Researcher: The target is a surface antigen domain-containing protein from Hyphomicrobiales: MTGRLTGGLVGDRSKSRAASETVSAAAAALYAAWQVDDLGRQLDDGDRRLAAEADFVALETGGAGIARDWHNPATGRHGQVTPGPAYAVNQYTCRDFVDAVVVDSRRETRRSTACRQPDGSWRPIS

The starting nanobody, numbered sequentially along its chain, is: DVQLQASGGGSVQAGGSLRLSCVASQNIFDNTISGWYRQVPGSQRERVALIYDEEKNYAGSVEGRFTISRDNAKNSIYLQMNNLKPEDSAVYYCRAMAAEDYWGQGTQVTVSS

A model of the two together, with the target as the first chain:
């Protein structure tokens, strides 16, 4: 059981975001992508909000290969996002990233790409 | 509506210090991802520092020289900028990422050699 996500203790993140039931506007496009994703449809709205905000922080601040965890204490679901290296597409900065989510004791992953917009948000392109 | 007012910019010589302040019209920094960005003409806004709960994050170019802090009683975040360099010259914007994405109007920092 060496692959278990144990870094998903999100007391600090849950406490900080628990006062708001809405996704940050900077993560709105990432959240919308979760809502239509096959893996995202296995999650509830709280899970998707936490995952999207983790995606935003990882894309905005994270080093390549450095995972950021999230955990929803209300559902017991948790996940991890790992951003790739930044690269340029014309004037945009883009990054690939991998989300992993544990659902019903199964670890599911999805691979995505997002590009940073002039307004400071990250927009998925796939 | 939340309004962010940035202040504390100015002109200093290289090696000097400035402290930027961003005051919000209501309590918004307690539960948001917040911080400072900077922009030179022709570039996108660059992350300088973010604060979220107890976590702080800095751009590599400013780490060790800049310190972000939050005072929830004053609805404010701050950026202490020490050992300033000419390449730190920019308009500095505060940002609060809540249900809406709020930006301050900017404050100019100019560092002369």
């Amino acid at each position: 059981m060496t692959g278990r996500l144990t870094g998903g203790l999100v007391g600090d993140r849950s406490k900080s975001r628990a006062a708001s039931e809405t996704v940050s506007a900077a993560a709105a496009a990432l959240y919308a992508a979760w809502q239509v994703d096959d893996l995202g449809r296995q999650l509830d709205d709280g899970d998707r909000r936490l995952a999207a905000e983790a995606d935003f922080v990882a894309l905005e601040t994270g080093g390549a290969g450095i995972a950021r965890d999230w955990h929803n204490p209300a559902t017991g679901r948790h996940g991890q996002v790992t951003p790739g290296p930044a690269y340029a597409v014309n004037q945009y900065t883009c990054r690939d990233f991998v989300d992993a989510v544990v659902v019903d004791s199964r670890r599911e992953t999805r691979r995505s790409t997002a590009c940073r917009q002039p307004d400071g948000s990250w927009r998925p392109i796939s | 509506d939340v309004q962010l007012q940035a202040s504390g910019g100015g002109s200093v010589q290289a090696g000097g210090s400035l402290r930027l302040s961003c005051v919000a019209s209501q309590n918004i920094f307690d539960n948001t991802i917040s911080g400072w960005y900077r922009q030179v003409p022709g570039s996108q806004r660059e992350r300088v520092a973010l604060i979220y709960d107890e976590e702080k994050n800095y751009a590599g170019s400013v780490e060790g020289r800049f310190t972000i802090s939050r005072d929830n009683a004053k609805n404010s975040i701050y950026l202490q900028m020490n050992n300033l360099k000419p390449e730190d010259s920019a308009v500095y914007y505060c940002r609060a990422m809540a249900a809406e994405d709020y930006w301050g109007q900017g404050t100019q920092v100019t560092v002369s050699s």

Modeller: Every structure here, and every gain, loss or tie, is computed rather than measured.

Researcher: What does Ala98Pro, in the binder's CDR3, do in the first round?

Modeller: It ranks about level with the starting design and is not kept. Ala98 makes a backbone-to-backbone hydrogen bond with Ala25 in a target loop, and so does Pro98. Proline has no amide hydrogen to donate, so the bond presumably uses its carbonyl oxygen.

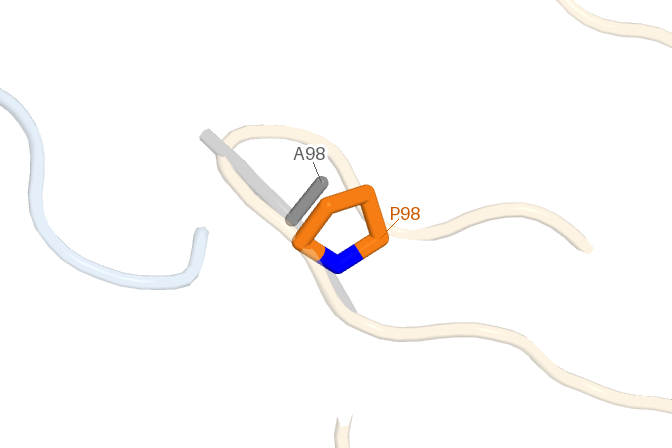
Ala98Pro, with no target residue near enough to draw; close-ups show old side chains in gray, new ones in orange and target residues in blue. Dashes in these pictures mark polar contacts in a single prediction; the text goes by what most predictions agree on, which may be fewer bonds.

Researcher: And Leu50Pro, in CDR2?

Modeller: That ranks far lower and is dropped. Leu50 only grazes the target's helical Glu60 and Thr61, yet with proline the binder cannot be placed reliably. So light a contact hardly explains the loss; leucine may support the binder's own structure.

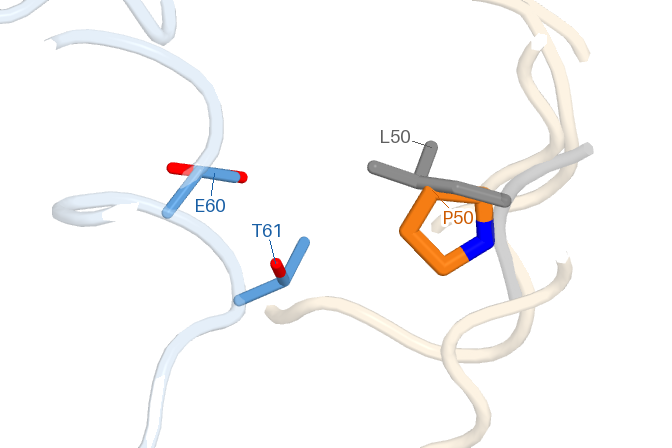
Leu50Pro laid onto the earlier design's pose, with target Glu60 and Thr61.

Researcher: What about Ala99Leu together with Asp101Asn, both in CDR3?

Modeller: The pair is predicted to bind much more weakly, so neither stays. Ala99 skims target Thr22, Val23 and Ala25, while Asp101 skims Ala25, Ala26 and Asp119. The variant has no dependable pose. Added bulk or lost charge could be responsible, but their effects cannot be separated.

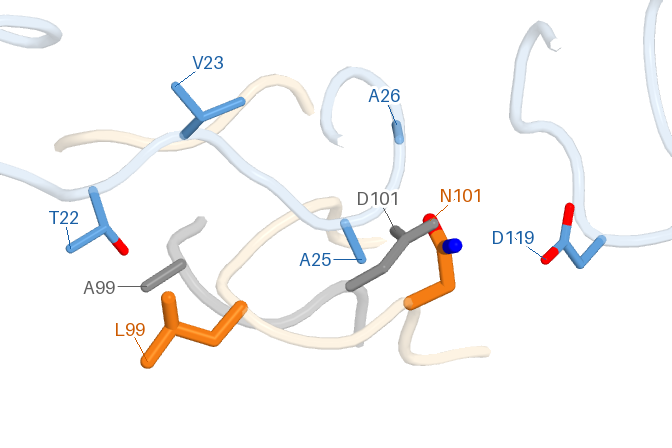
Ala99Leu and Asp101Asn, with target Thr22, Val23, Ala25, Ala26 and Asp119.

Researcher: How does Lys56Leu fare in CDR2?

Modeller: It is predicted to bind more tightly and becomes the best design so far. Lys56 has no consistent contact with the target, whereas Leu56 rests against target Val10, and the pose shifts. Replacing a flexible, charged side chain with a hydrophobic one plausibly helps bury nonpolar surface, though the repositioning may also contribute.

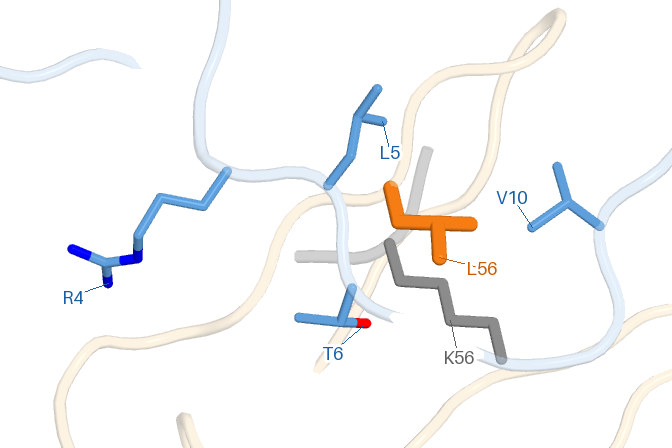
Lys56Leu, with target Arg4, Leu5, Thr6 and Val10.

Researcher: With Leu56 in place, what comes of Ala99Ser in CDR3?

Modeller: The ranking is essentially unchanged, and alanine stays. Both residues lightly brush target Thr22, Val23 and Ala25. Serine's hydroxyl seems to fit without finding a hydrogen-bond partner on the target.

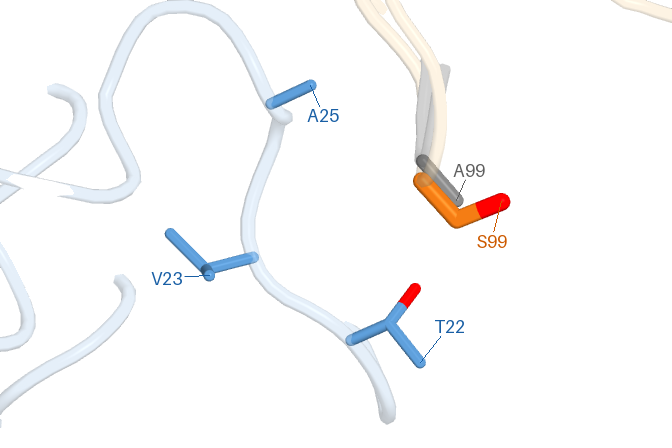
Ala99Ser, with target Thr22, Val23 and Ala25.

Researcher: Suppose Asn31Gly in CDR1 comes with Tyr52His in CDR2.

Modeller: That ranks lower than the best design so far and is set aside. Asn31 has no regular partner, and Gly31 gains a backbone hydrogen bond to target Arg17. But Tyr52 lies against target Val57 and Arg68 and hydrogen-bonds to the latter, while the smaller His52 only grazes Arg17 and Arg68. The pose moves, and binder Met97 loses its backbone hydrogen bond to target Ser24. The losses seem to outweigh the gain, although neither change is tested alone.

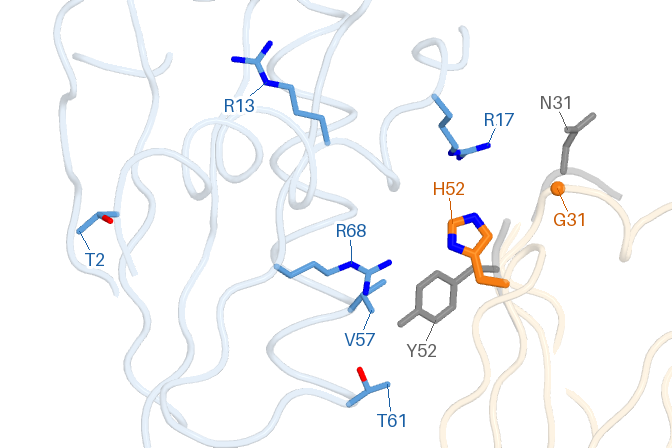
Tyr52His and Asn31Gly, with target Thr2, Arg13, Arg17, Val57, Thr61 and Arg68.

Researcher: Back at binder position 50, what about Leu50Asp?

Modeller: Predicted binding is much weaker, and leucine remains. Its light contact with target Glu60 and Thr61 gives way to an uncertain pose. Aspartate might repel Glu60, but uncharged proline also does badly, so the shared cause may be losing leucine's hydrophobic support.

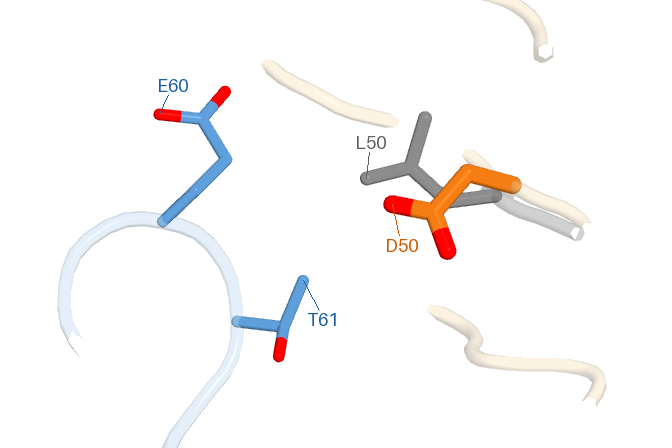
Leu50Asp laid onto the earlier design's pose, with target Glu60 and Thr61.

Researcher: What happens with Asn57Leu in CDR2?

Modeller: It ranks higher and joins Leu56 in the best design so far. Asparagine and leucine both sit against target Thr61, but leucine may suit the threonine's methyl group better than a polar amide does. The binder's framework Arg47 also gains a hydrogen bond to the backbone of Thr61.

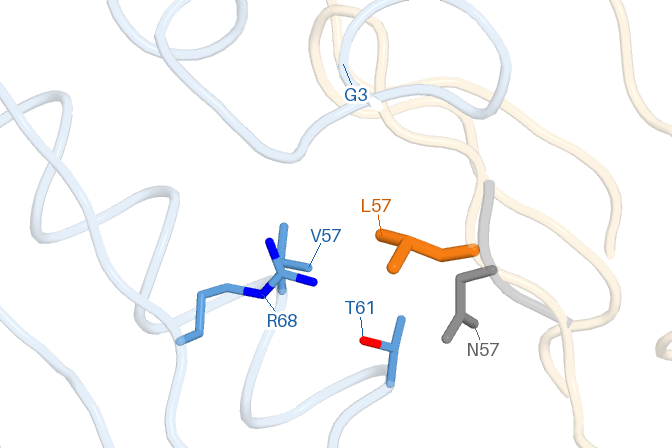
Asn57Leu, with target Gly3, Val57, Thr61 and Arg68.

Researcher: And Ile33Lys, in CDR1?

Modeller: This one ranks far lower and is discarded. Ile33 lies at the fringe of the target's helical Phe56 and Val57, and with lysine no convincing pose emerges. A charge is an awkward match for those nonpolar neighbours, though losing isoleucine's shape could matter as much.

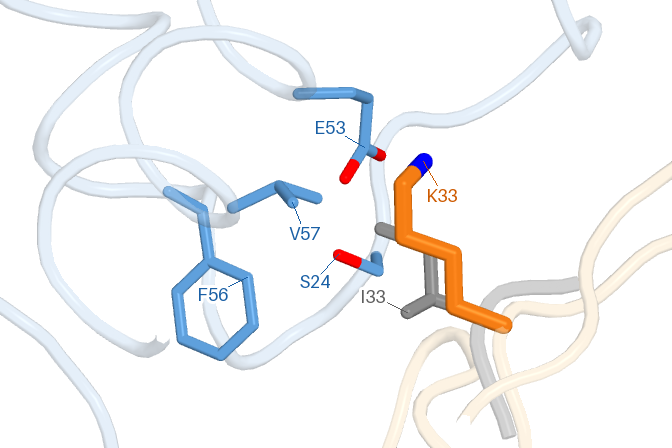
Ile33Lys, with target Ser24, Glu53, Phe56 and Val57.

Researcher: How does Ala99Ser do now that both CDR2 leucines are present?

Modeller: Again it ranks about the same and is not adopted. Alanine brushes target Val23 and Ala25, and serine also brushes Thr22. The hydrogen bond from binder Arg47 to the Thr61 backbone disappears at no evident cost, so it may not be what makes Leu57 better.

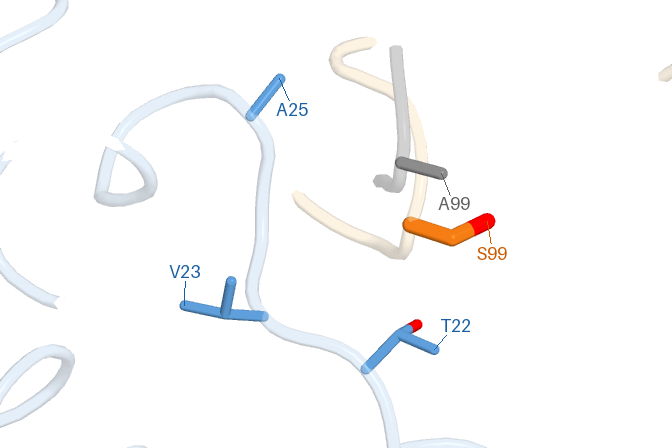
Ala99Ser, with target Thr22, Val23 and Ala25.

Researcher: What does Arg95Asn do in CDR3?

Modeller: The variant is predicted to bind far more weakly, so arginine stays. Arg95 lies against target Gly120 and hydrogen-bonds to its backbone, despite the nearby positive charge of target Arg116. Asparagine removes that repulsion but leaves the pose unresolved. It probably lacks arginine's combination of reach and hydrogen-bond donors.

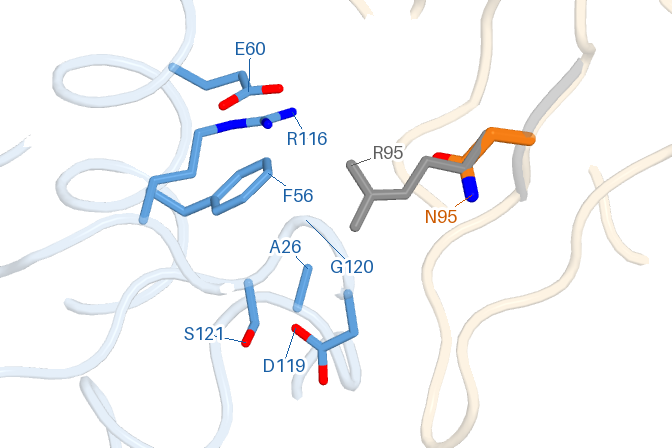
Arg95Asn laid onto the earlier design's pose, with target Ala26, Phe56, Glu60, Arg116, Asp119, Gly120 and Ser121.

Researcher: What if the CDR3 changes are Arg95Tyr and Ala98Thr?

Modeller: Together they rank far lower, and both are dropped. Without a trustworthy pose, neither Arg95's bond to target Gly120 nor Ala98's to target Ala25 has a clear replacement. Given the asparagine result, losing arginine could be enough, but threonine's share is unknown.

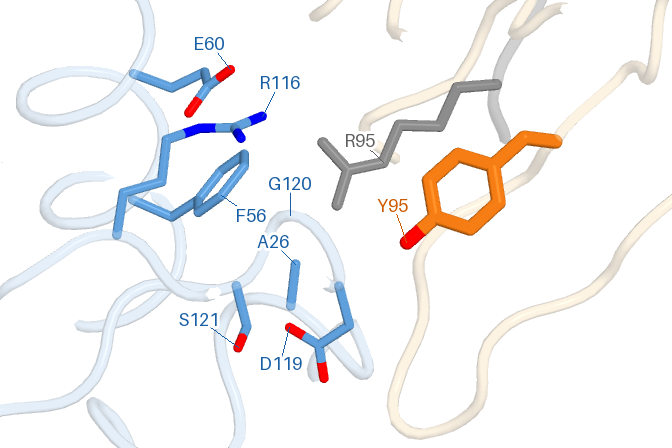
Arg95Tyr, with target Ala26, Phe56, Glu60, Arg116, Asp119, Gly120 and Ser121.

Researcher: How about Ile33Leu in CDR1?

Modeller: Much weaker binding is predicted, and isoleucine is retained. Its contact with target Phe56 and Val57 is slight, yet leucine leaves the binder without a reliable placement. The contacts do not explain this. Since the two residues are isomers, isoleucine's branching next to the backbone may matter, perhaps for the shape of CDR1.

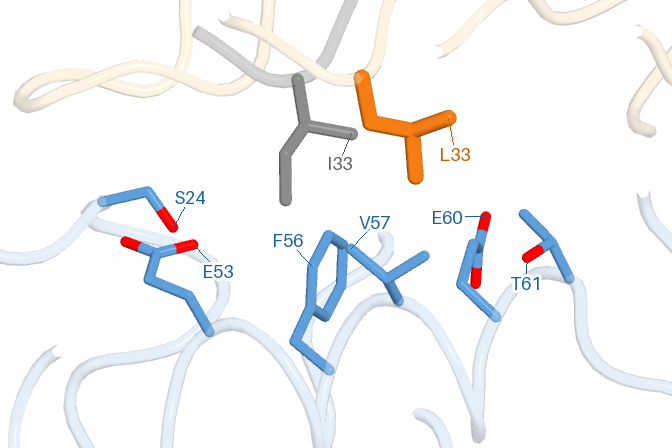
Ile33Leu, with target Ser24, Glu53, Phe56, Val57, Glu60 and Thr61.

Researcher: And Met97Trp, in CDR3?

Modeller: It ranks far below the best design so far and is not kept. Met97 nestles against target Ala26 and Phe56 while its backbone hydrogen-bonds to Ser24. Tryptophan yields no credible pose. A flexible methionine can adapt to the space between loop and helix, where a broad, rigid ring probably cannot.

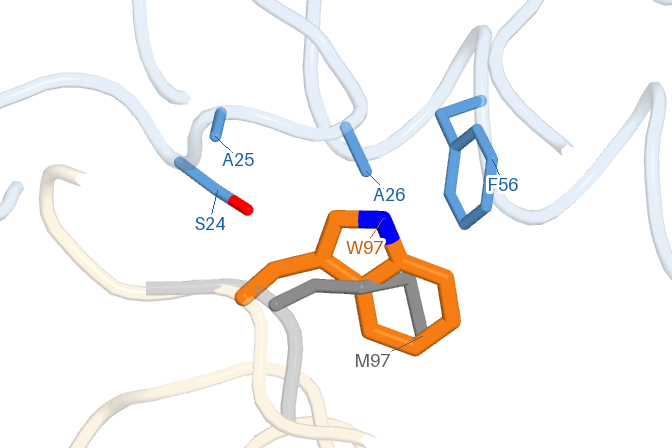
Met97Trp, with target Ser24, Ala25, Ala26 and Phe56.

Researcher: What follows from Thr32Asn in CDR1 plus Glu54Gly in CDR2?

Modeller: Tighter binding is predicted, and both enter the best design so far. Thr32 grazes target Arg17, and Glu54 grazes Arg4, Thr6 and Gly7; neither replacement keeps a lasting contact. Binder Arg95 is also no longer close to the like charge of target Arg116. That relief or altered loop flexibility might help, but the contacts offer no clear explanation, and neither change can be credited alone.

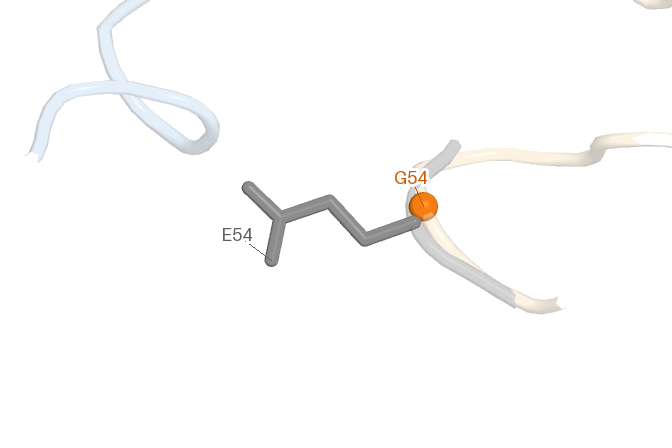
Glu54Gly, with the old binder laid onto the new pose and no target residue near enough to draw.

Researcher: From there, what about Ile33Trp in CDR1 with Glu100Met in CDR3?

Modeller: The combination ranks much lower and is abandoned. Ile33 now leans against target Glu53, and Glu100 just reaches target Ala25. The variant's pose is uncertain. This fits the earlier sensitivity of position 33, although methionine may contribute.

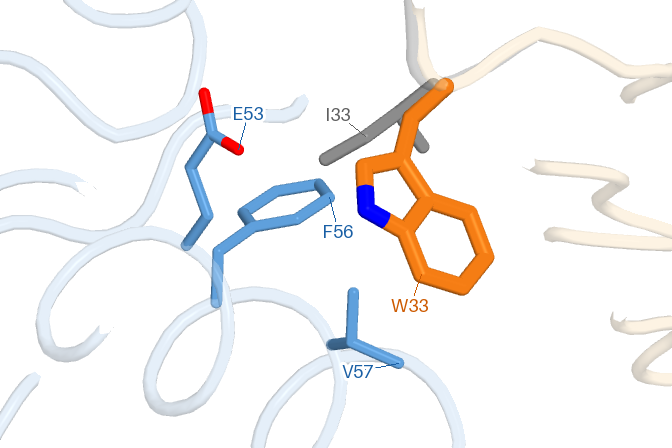
Ile33Trp laid onto the earlier design's pose, with target Glu53, Phe56 and Val57.

Researcher: What does Ile33Gly do by itself?

Modeller: It is predicted to bind far more weakly, so Ile33 stays. Glycine gives up the contact with target Glu53, and the pose shifts. Binder Tyr52 gains a hydrogen bond to Glu53 and contact with Phe56, but no longer lies against Arg68. Binder Arg47 loses both its packing and its hydrogen bond with target Glu60. Isoleucine's particular shape may hold the rest of the interface in register.

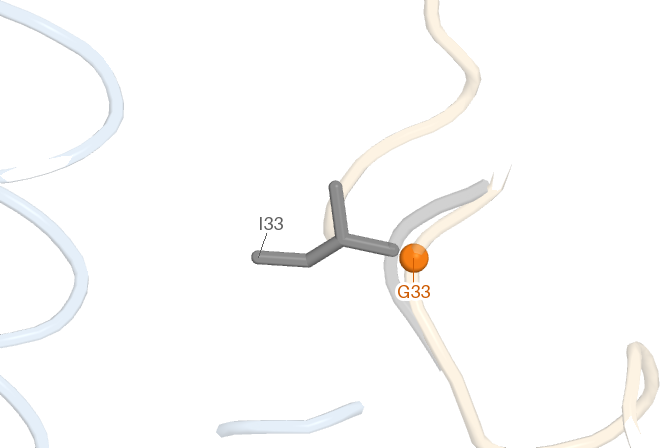
Ile33Gly, with the old binder laid onto the new pose and no target residue near enough to draw.

Researcher: And Asp30Ser, in CDR1?

Modeller: Predicted binding is about the same, and the change is not taken up. Neither residue engages the target consistently. Binder Arg95 gains a hydrogen bond to the backbone of target Asp119, without a clear benefit.

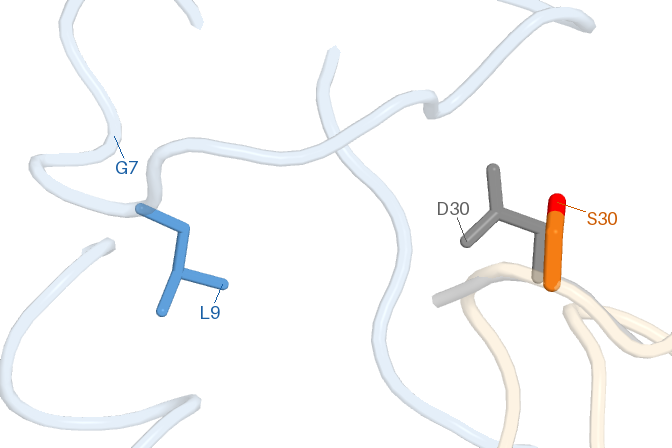
Asp30Ser, with target Gly7 and Leu9.

Researcher: Which design is best overall?

Modeller: The one carrying Thr32Asn, Glu54Gly, Lys56Leu and Asn57Leu. It ranks far higher than the start, and its interface is predicted with confidence. Its sequence is: DVQLQASGGGSVQAGGSLRLSCVASQNIFDNNISGWYRQVPGSQRERVALIYDGELLYAGSVEGRFTISRDNAKNSIYLQMNNLKPEDSAVYYCRAMAAEDYWGQGTQVTVSS

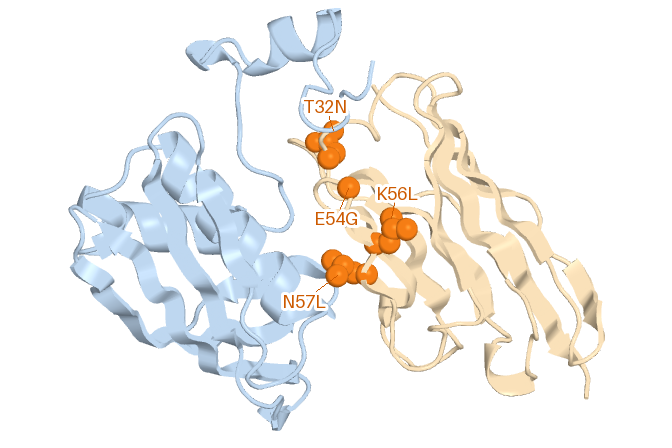
The whole final complex, with the target pale blue, the binder pale orange and side chains that differ from the start as orange spheres.

Researcher: So what does this target want from a binder?

Modeller: The predictions favor a close fit along the target helix. Binder Ile33 meets Glu53, Tyr52 lies against Val57 and nearby Arg68, and Leu57 covers Thr61. Framework Tyr37 and Arg47 hydrogen-bond to Glu60, Gln44 and the Arg45 backbone bond to Arg116, and CDR2's Glu55 forms a salt bridge with Arg68, though those five binder residues are never varied.

In CDR3, they favor a long hydrogen-bond donor, Arg95, reaching target Gly120, and a flexible hydrophobic residue, Met97, against Ala26 and Phe56. The backbones of binder residues 97 and 98 hold target Ser24 and Ala25.

They also favor leucine at binder position 56, although its Val10 contact is not among the final design's, and Asn32 with Gly54 as a pair. Serine at 30 or 99 and proline at 98 make little difference. The changes to avoid are replacing Ile33, Leu50 or Arg95 and putting a bulky ring at 97. As Ile33 and Leu50 show, even a residue with little target contact can be hard to replace.